Reading the interface between a minibinder and a bacterial GIY-YIG protein

Our starting design is a helical minibinder of 86 residues that lays its first and third helices against a bacterial GIY-YIG domain-containing protein. Every structure and every effect on binding described here is computed rather than measured.

The target sequence is: MFYLYILYSTKNGRYYVGSCENINKRLRQHNLGLVRSTKFYLPWKIVYTEEYKTLSEARKREYQVKSWKKRVAIEKLINGLNLKKSRIHDSD

The starting binder is: SRHVEEGYVAISRLQDSLVDLAELKAAGKDPEAFDQLVKTMNQKLDALHGRVVELRGEGKLTREQYIQFLDDIADIRDIVQSIVNQ

Co-folded model of the target and the binder:
Amino acid sequence: MFYLYILYSTKNGRYYVGSCENINKRLRQHNLGLVRSTKFYLPWKIVYTEEYKTLSEARKREYQVKSWKKRVAIEKLINGLNLKKSRIHDSD
Amino acid sequence: SRHVEEGYVAISRLQDSLVDLAELKAAGKDPEAFDQLVKTMNQKLDALHGRVVELRGEGKLTREQYIQFLDDIADIRDIVQSIVNQ
């Protein structure tokens, strides 16, 4: 399975949207400072995920979510699934 | 396409290997494993670069996909080199 994921920076409250095969290893990559776009806002935590059969599908979703350009739209996505809890990683 | 999916998965797995490389460097206990992983990652990056060029020449990647693959490959190479130089 492949994933669309959203990270939240506890340093400055930014969101990061990505896609991957291994969520836990990708989160570690971010928190090791190995990702240029996220390395200055450590630490990150996972706040939302969606599952896909292919990485292409996950990347298409990533692109769609990034195109929203609005914090409120991302927060609606995250919070809209809060009532179901099926897609929120409970990392804390 | 299946060719695009293969490229995306190859990039994703190389990105995962950056974690392994950084951890080997930080531990400092197995320089031979570190050197072998650098060599393996560089060989895979070279092979992937050649494959991406081939697929573009065969019309199997869009211009945007081609550029994105090259950017991802270059980014991974830069991070490998940064870890080597630590």
């Amino acid at each position: 399975m492949f994933y669309l994921y959203i990270l939240y920076s506890t340093k400055n409250g930014r969101y990061y949207v990505g896609s991957c095969e291994n969520i836990n290893k990708r989160l570690r990559q971010h928190n090791l400072g190995l990702v240029r776009s996220t390395k200055f806002y450590l630490p990150w935590k996972i706040v939302y995920t969606e599952e896909y059969k292919t990485l292409s599908e996950a990347r298409k979703r990533e692109y769609q979510v990034k195109s929203w350009k609005k914090r409120v739209a991302i927060e609606k996505l995250i919070n809209g699934l809060n009532l179901k809890k099926s897609r929120i990683h409970d990392s804390d | 396409s299946r060719h695009v999916e293969e490229g995306y998965v190859a990039i994703s797995r190389l990105q995962d290997s950056l974690v392994d490389l950084a951890e080997l460097k930080a531990a400092g206990k197995d320089p031979e494993a570190f050197d072998q992983l650098v060599k393996t990652m560089n060989q895979k990056l070279d092979a992937l670069h050649g494959r991406v060029v081939e697929l573009r020449g065969e019309g199997k990647l869009t211009r945007e996909q081609y550029i994105q693959f090259l950017d991802d490959i270059a980014d991974i190479r830069d991070i490998v080199q940064s870890i080597v130089n630590q």

Follow the binder's first helix along the target. Glu5, Tyr8 and Val9 gather around the target's Leu55, at the beginning of a helix. Further on, Arg13 pairs with the target's Glu21, while Ser12, Gln15, Asp16, Val19, Asp20 and Glu23 face a largely basic stretch made of Lys25, Arg26, Arg28 and Gln29. From the binder's third helix, Asp75 and Asp78 reach the target's loop residue Arg36, and Ile79 rests on its Leu34. Each variant is built on the best design so far and compared with it.

We begin with D16N, Q68I and I79Q, and predicted binding is much weaker. In the first helix, Asn16 hydrogen-bonds to the target's Gln29 but gives up the aspartate's salt bridge to Arg26. In the third, Ile68 settles against the target's Tyr63, and polar Gln79 replaces a hydrophobic partner for Leu34. The lost charge and the poorer match to leucine are both plausible costs, but we cannot separate them.

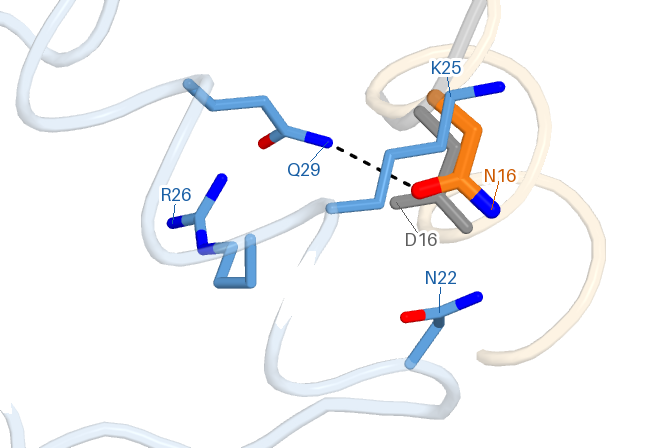
D16N is shown with target residues Asn22, Lys25, Arg26 and Gln29, with the old side chain in gray, the new one in orange and the target's residues in blue. In every panel, a dashed line is a polar contact in that particular model; the description keeps to bonds found in a majority of the models.

With E5R, the modelled interaction gets far weaker, and the binder no longer has a reliable placement. Glu5 lies against the target's Thr54 and Leu55, hydrogen-bonding to the backbone of Leu55 and Ser56 and to the serine itself. The beginning of a helix exposes backbone NH groups, which welcome a carboxylate. Arginine brings donors and a positive charge, a likely mismatch.

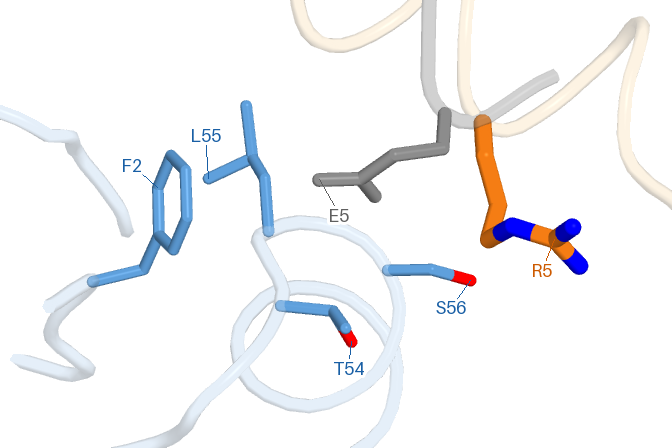
E5R is shown with the target's Phe2, Thr54, Leu55 and Ser56.

The substitution E5Q underperforms in silico. Glutamine keeps the same packing and hydrogen bonds at Thr54, Leu55 and Ser56, although farther along the binder Gln15 stops packing against the target's Arg26. With the shape preserved and the charge removed, we can infer that the negative charge itself helps here.

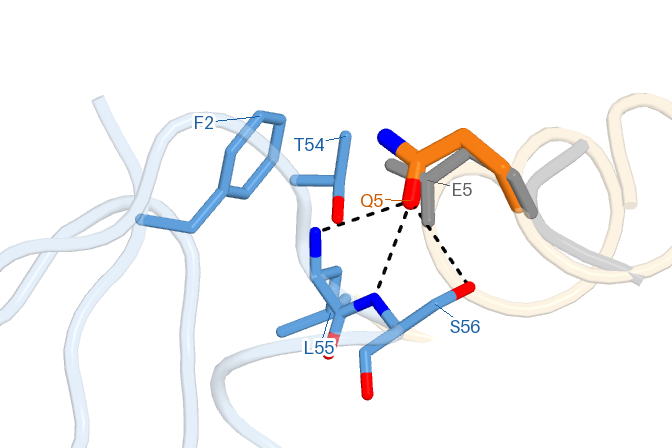
E5Q is shown beside target residues Phe2, Thr54, Leu55 and Ser56.

Next comes R13S, and computed binding goes down. Arg13, in the first helix, forms a salt bridge with Glu21 in a target loop. The short serine finds no lasting partner, so losing that bridge is a reasonable explanation.

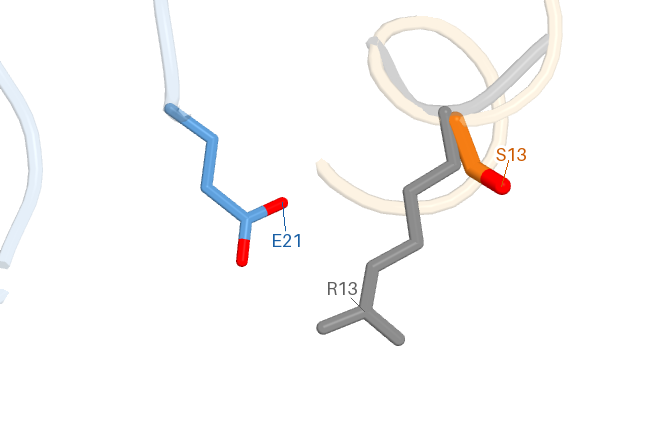
R13S is shown with the target's Glu21.

The pair E5K and E23D is strongly disfavored by the calculation, which cannot place the binder with any certainty. Lysine puts a positive charge at position 5, as arginine did. Aspartate shortens the side chain at position 23, where glutamate lies along the target's Arg28 and pairs with its charge. The earlier result makes lysine a suspect, but E23D has no separate test. We still hold the starting design.

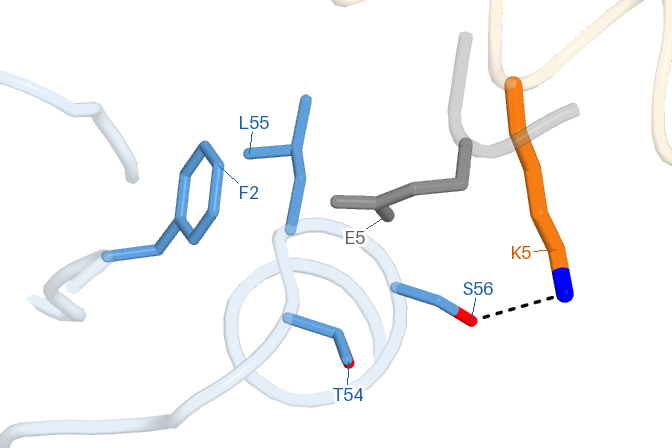
E5K is shown among the target's Phe2, Thr54, Leu55 and Ser56.

Now take G50D with D72E: the modelled interaction gets stronger. Position 50, in the second helix, has no lasting contact with the target as either residue. Asp72 in the third helix has none either, but Glu72 forms a salt bridge with the target's Arg59, presumably thanks to its extra methylene. The binder's Ile83 also comes to rest on Leu34. The contacts point toward Glu72, without isolating it, and both substitutions go forward in the best design so far.

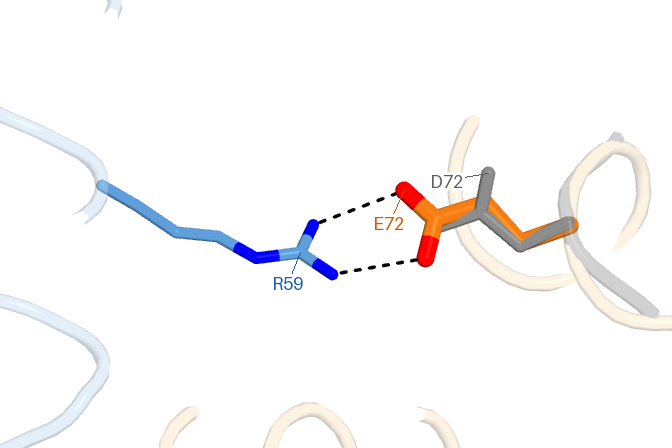
D72E is shown with the target's Arg59.

Adding Q68E leaves predicted binding about the same. Gln68, a helical turn from Glu72, hydrogen-bonds to the target's Tyr63. Glutamate keeps that bond and adds a salt bridge to Arg59. Perhaps an arginine already paired with Glu72 has little more to offer. The substitution is not kept here.

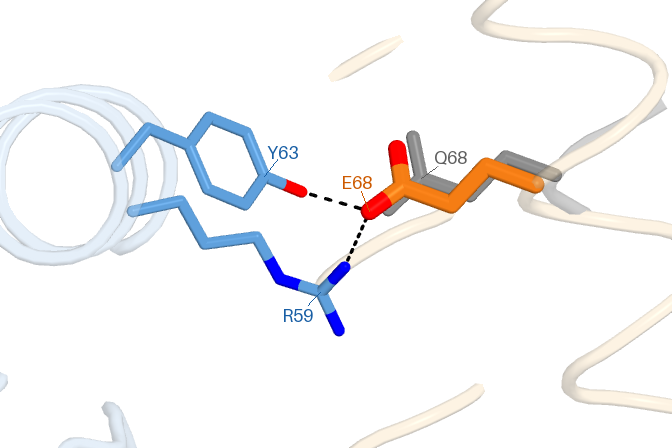
Q68E is shown with target residues Arg59 and Tyr63.

For E5H with Q15N, computed binding drops sharply. His5 packs against the target's Phe2, Thr54 and Leu55 and keeps the backbone bond to Leu55, but loses the hydrogen bonds to Ser56. Asn15 engages the target's Gln29, which Gln15 only grazes in this background, and the binder's Asp78 loses its bridge to Arg36. The result fits a preference for glutamate at position 5, though Q15N may share the cost.

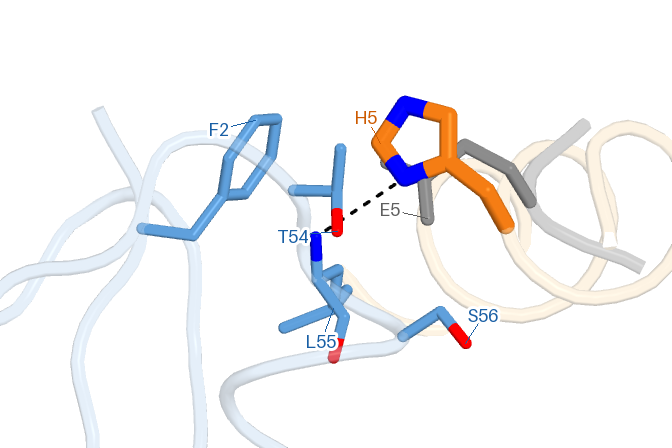
E5H is shown with the target's Phe2, Thr54, Leu55 and Ser56.

Combining Y8L and E72D makes essentially no difference in silico. Leu8 still covers the target's Leu55 and Ser56 but falls short of Arg59, which tyrosine reaches. Asp72 also lets go of Arg59. The contacts do not explain why these losses cost nothing, and they caution us against giving the Glu72 bridge too much credit. Tyr8 and Glu72 stay.

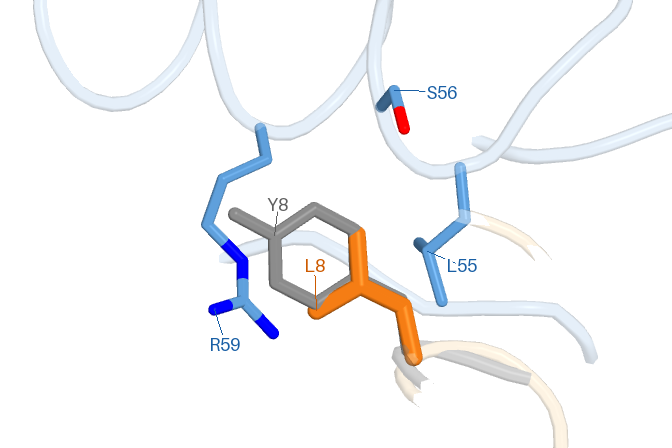
Y8L is shown beside the target's Leu55, Ser56 and Arg59.

The variant with D50G, Q68E and I79V outperforms the best design so far in silico. Position 50 returns to glycine, still without a steady target contact. Glu68 again engages the target's Arg59 and Tyr63, and the smaller Val79 keeps a hydrophobic contact with Leu34. Since Q68E alone changed little, the gain probably involves the other substitutions or the combination, and the contacts do not tell us which. We carry all three forward.

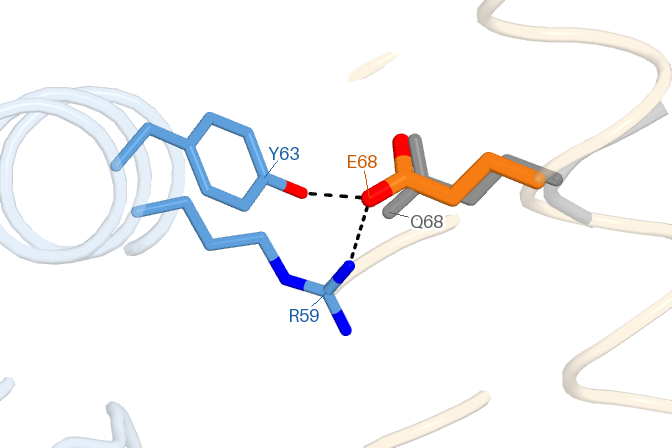
Q68E is shown next to the target's Arg59 and Tyr63.

With S12D, predicted binding is stronger. At this stage Ser12, in the first helix, only brushes the target's Cys20, Glu21 and Leu55. Aspartate packs against Cys20 and Leu55 and hydrogen-bonds to the backbone of Glu21. It also sits near that glutamate's negative charge, while the binder's Asp16 no longer does. The closer fit and backbone bond apparently outweigh any repulsion, and Asp12 joins the best design so far.

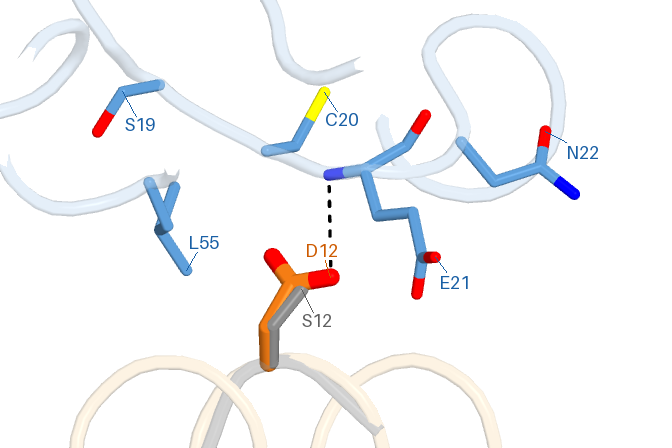
S12D is shown with target residues Ser19, Cys20, Glu21, Asn22 and Leu55.

Next are V4T, R13Q and A22M, all in the first helix, and computed binding holds roughly level. Thr4, like valine, hardly reaches the target's Ser56. Gln13 loses the bridge to Glu21, while Met22 extends alanine's contact with Leu34 to include Leu32. Added hydrophobic contact may offset the lost bridge, or the bridge may matter less now. None of these is kept.

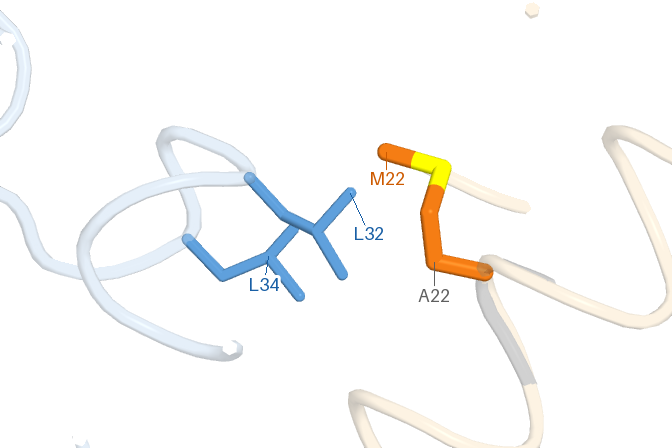
A22M is shown with the target's Leu32 and Leu34.

The set E68T, E72R and D75E is disfavored by the calculation. Thr68 scarcely reaches the target's Arg59 and Tyr63, Arg72 brings positive charge close to Arg26 and Arg59, and Glu75 loses the aspartate's bridge to Arg36. The binder's Tyr8 also slips off Ser56. Together these changes undo much of the third helix's charge pairing, a likely reason for the decline.

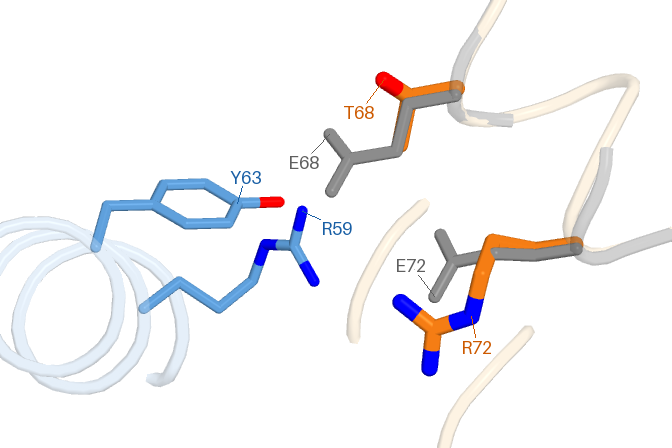
E68T and E72R are shown with the target's Arg59 and Tyr63.

With Y8F and L18F, the modelled interaction gets much weaker. Phe8 keeps the target's Leu55 and Arg59 but loses Ser56. Phe18 presses against the target's Gln29, which leucine only skims. Elsewhere, the binder's Val19 gains contact with Leu32 while Val79 leaves Leu34. The new ring at position 18 may be shifting the fit. Leucine at position 8 was tolerated without a hydroxyl in an earlier variant, so we should not assume that tyrosine's hydroxyl explains this.

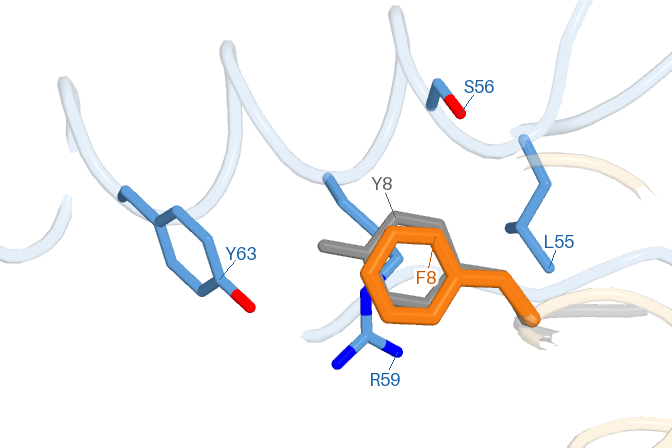
Y8F is shown with target residues Leu55, Ser56, Arg59 and Tyr63.

Then we have Y8T, V19S and E72Q, and predicted binding is far weaker, with no dependable model of the complex. Threonine shrinks the side chain covering the target's Leu55, Ser56 and Arg59. Serine replaces a valine nestled among Lys25, Arg28 and Gln29, and glutamine removes a charge facing Arg59. Thinning the packing at both positions on the first helix could be costly, but the shares are unknown.

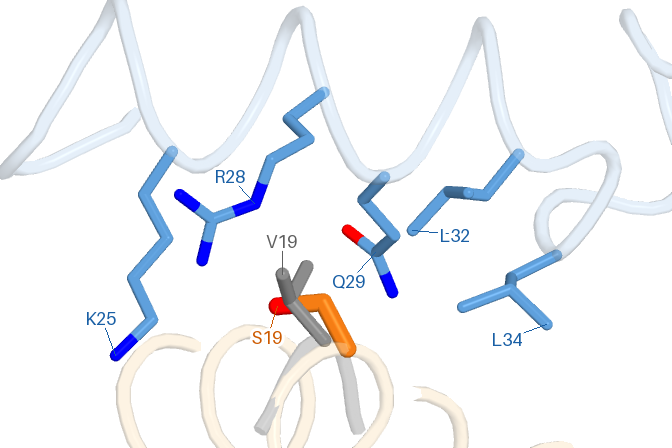
V19S is shown among the target's Lys25, Arg28, Gln29, Leu32 and Leu34.

R13I together with Q15F underperforms by a wide margin in silico, and again the binder's placement is uncertain. Isoleucine cannot pair with the target's Glu21, and phenylalanine cannot make the hydrogen bond that Gln15 offers Arg26. Hydrophobic side chains seem poorly suited to these charged partners, although neither substitution is tested alone.

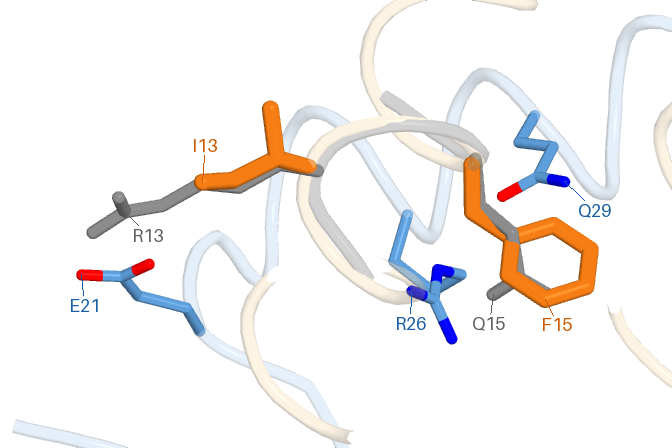
Q15F and R13I are shown with the target's Glu21, Arg26 and Gln29.

With V9D, computed binding goes down. Val9 packs against the target's Phe2 and Leu55, whereas aspartate makes only glancing contact. The binder's Glu5 shifts its packing from Leu55 to Ser56 and loses a hydrogen bond to that serine, and Arg13 loses its bridge to Glu21. A charge on this hydrophobic patch appears to unsettle its neighbors, and we keep valine.

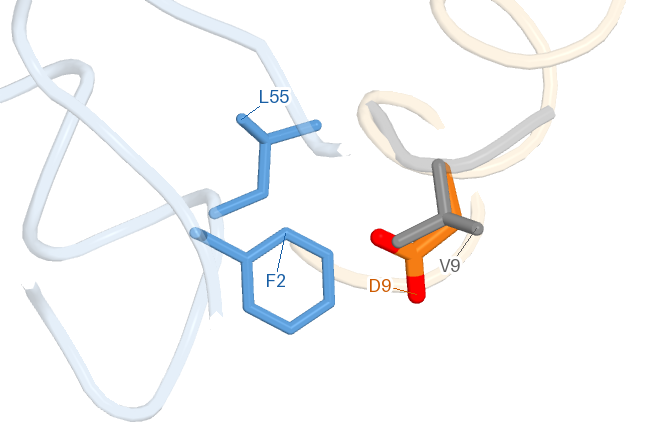
V9D is shown with the target's Phe2 and Leu55.

The best design overall is the one reached with S12D. It differs from the start by S12D, Q68E, D72E and I79V, its predicted binding is much stronger, and its interface is modelled with confidence.

Its sequence is: SRHVEEGYVAIDRLQDSLVDLAELKAAGKDPEAFDQLVKTMNQKLDALHGRVVELRGEGKLTREQYIEFLDEIADIRDVVQSIVNQ

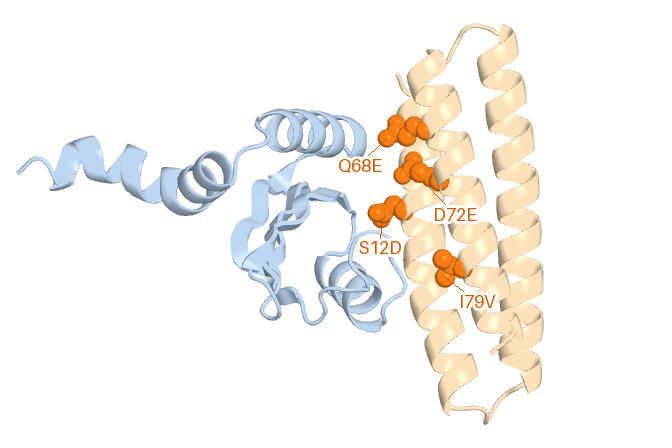
The whole final complex is shown with the target in pale blue, the binder in pale orange and the side chains that differ from the start as orange spheres.

So what does this target want? On the binder's first helix, the predictions favor glutamate at position 5, facing the backbone of the target's Leu55 and Ser56, hydrophobic valine at position 9 against Phe2 and Leu55, and aspartate at position 12 beside Cys20 and the Glu21 backbone. They also prefer arginine to serine at position 13, opposite Glu21. With less direct evidence, they support a sizeable side chain such as tyrosine or leucine at position 8, polar Gln15 by the target's Arg26, and Val19 and the acidic Asp16, Asp20 and Glu23 along its basic helix.

On the third helix, the favored design offers Glu68, Glu72 and Asp75 to the target's Arg59 and Arg36, with hydrophobic Val79 and Ile83 on Leu34. These make sense as a group, since an individual salt bridge does not always move the prediction. The calculations argue most directly against a positive or neutral replacement for Glu5 and an acid at position 9. From the combined variants, they also suggest avoiding positive charge opposite the target's arginines, bulky rings at positions 15 and 18, and small polar residues at positions 8 and 19.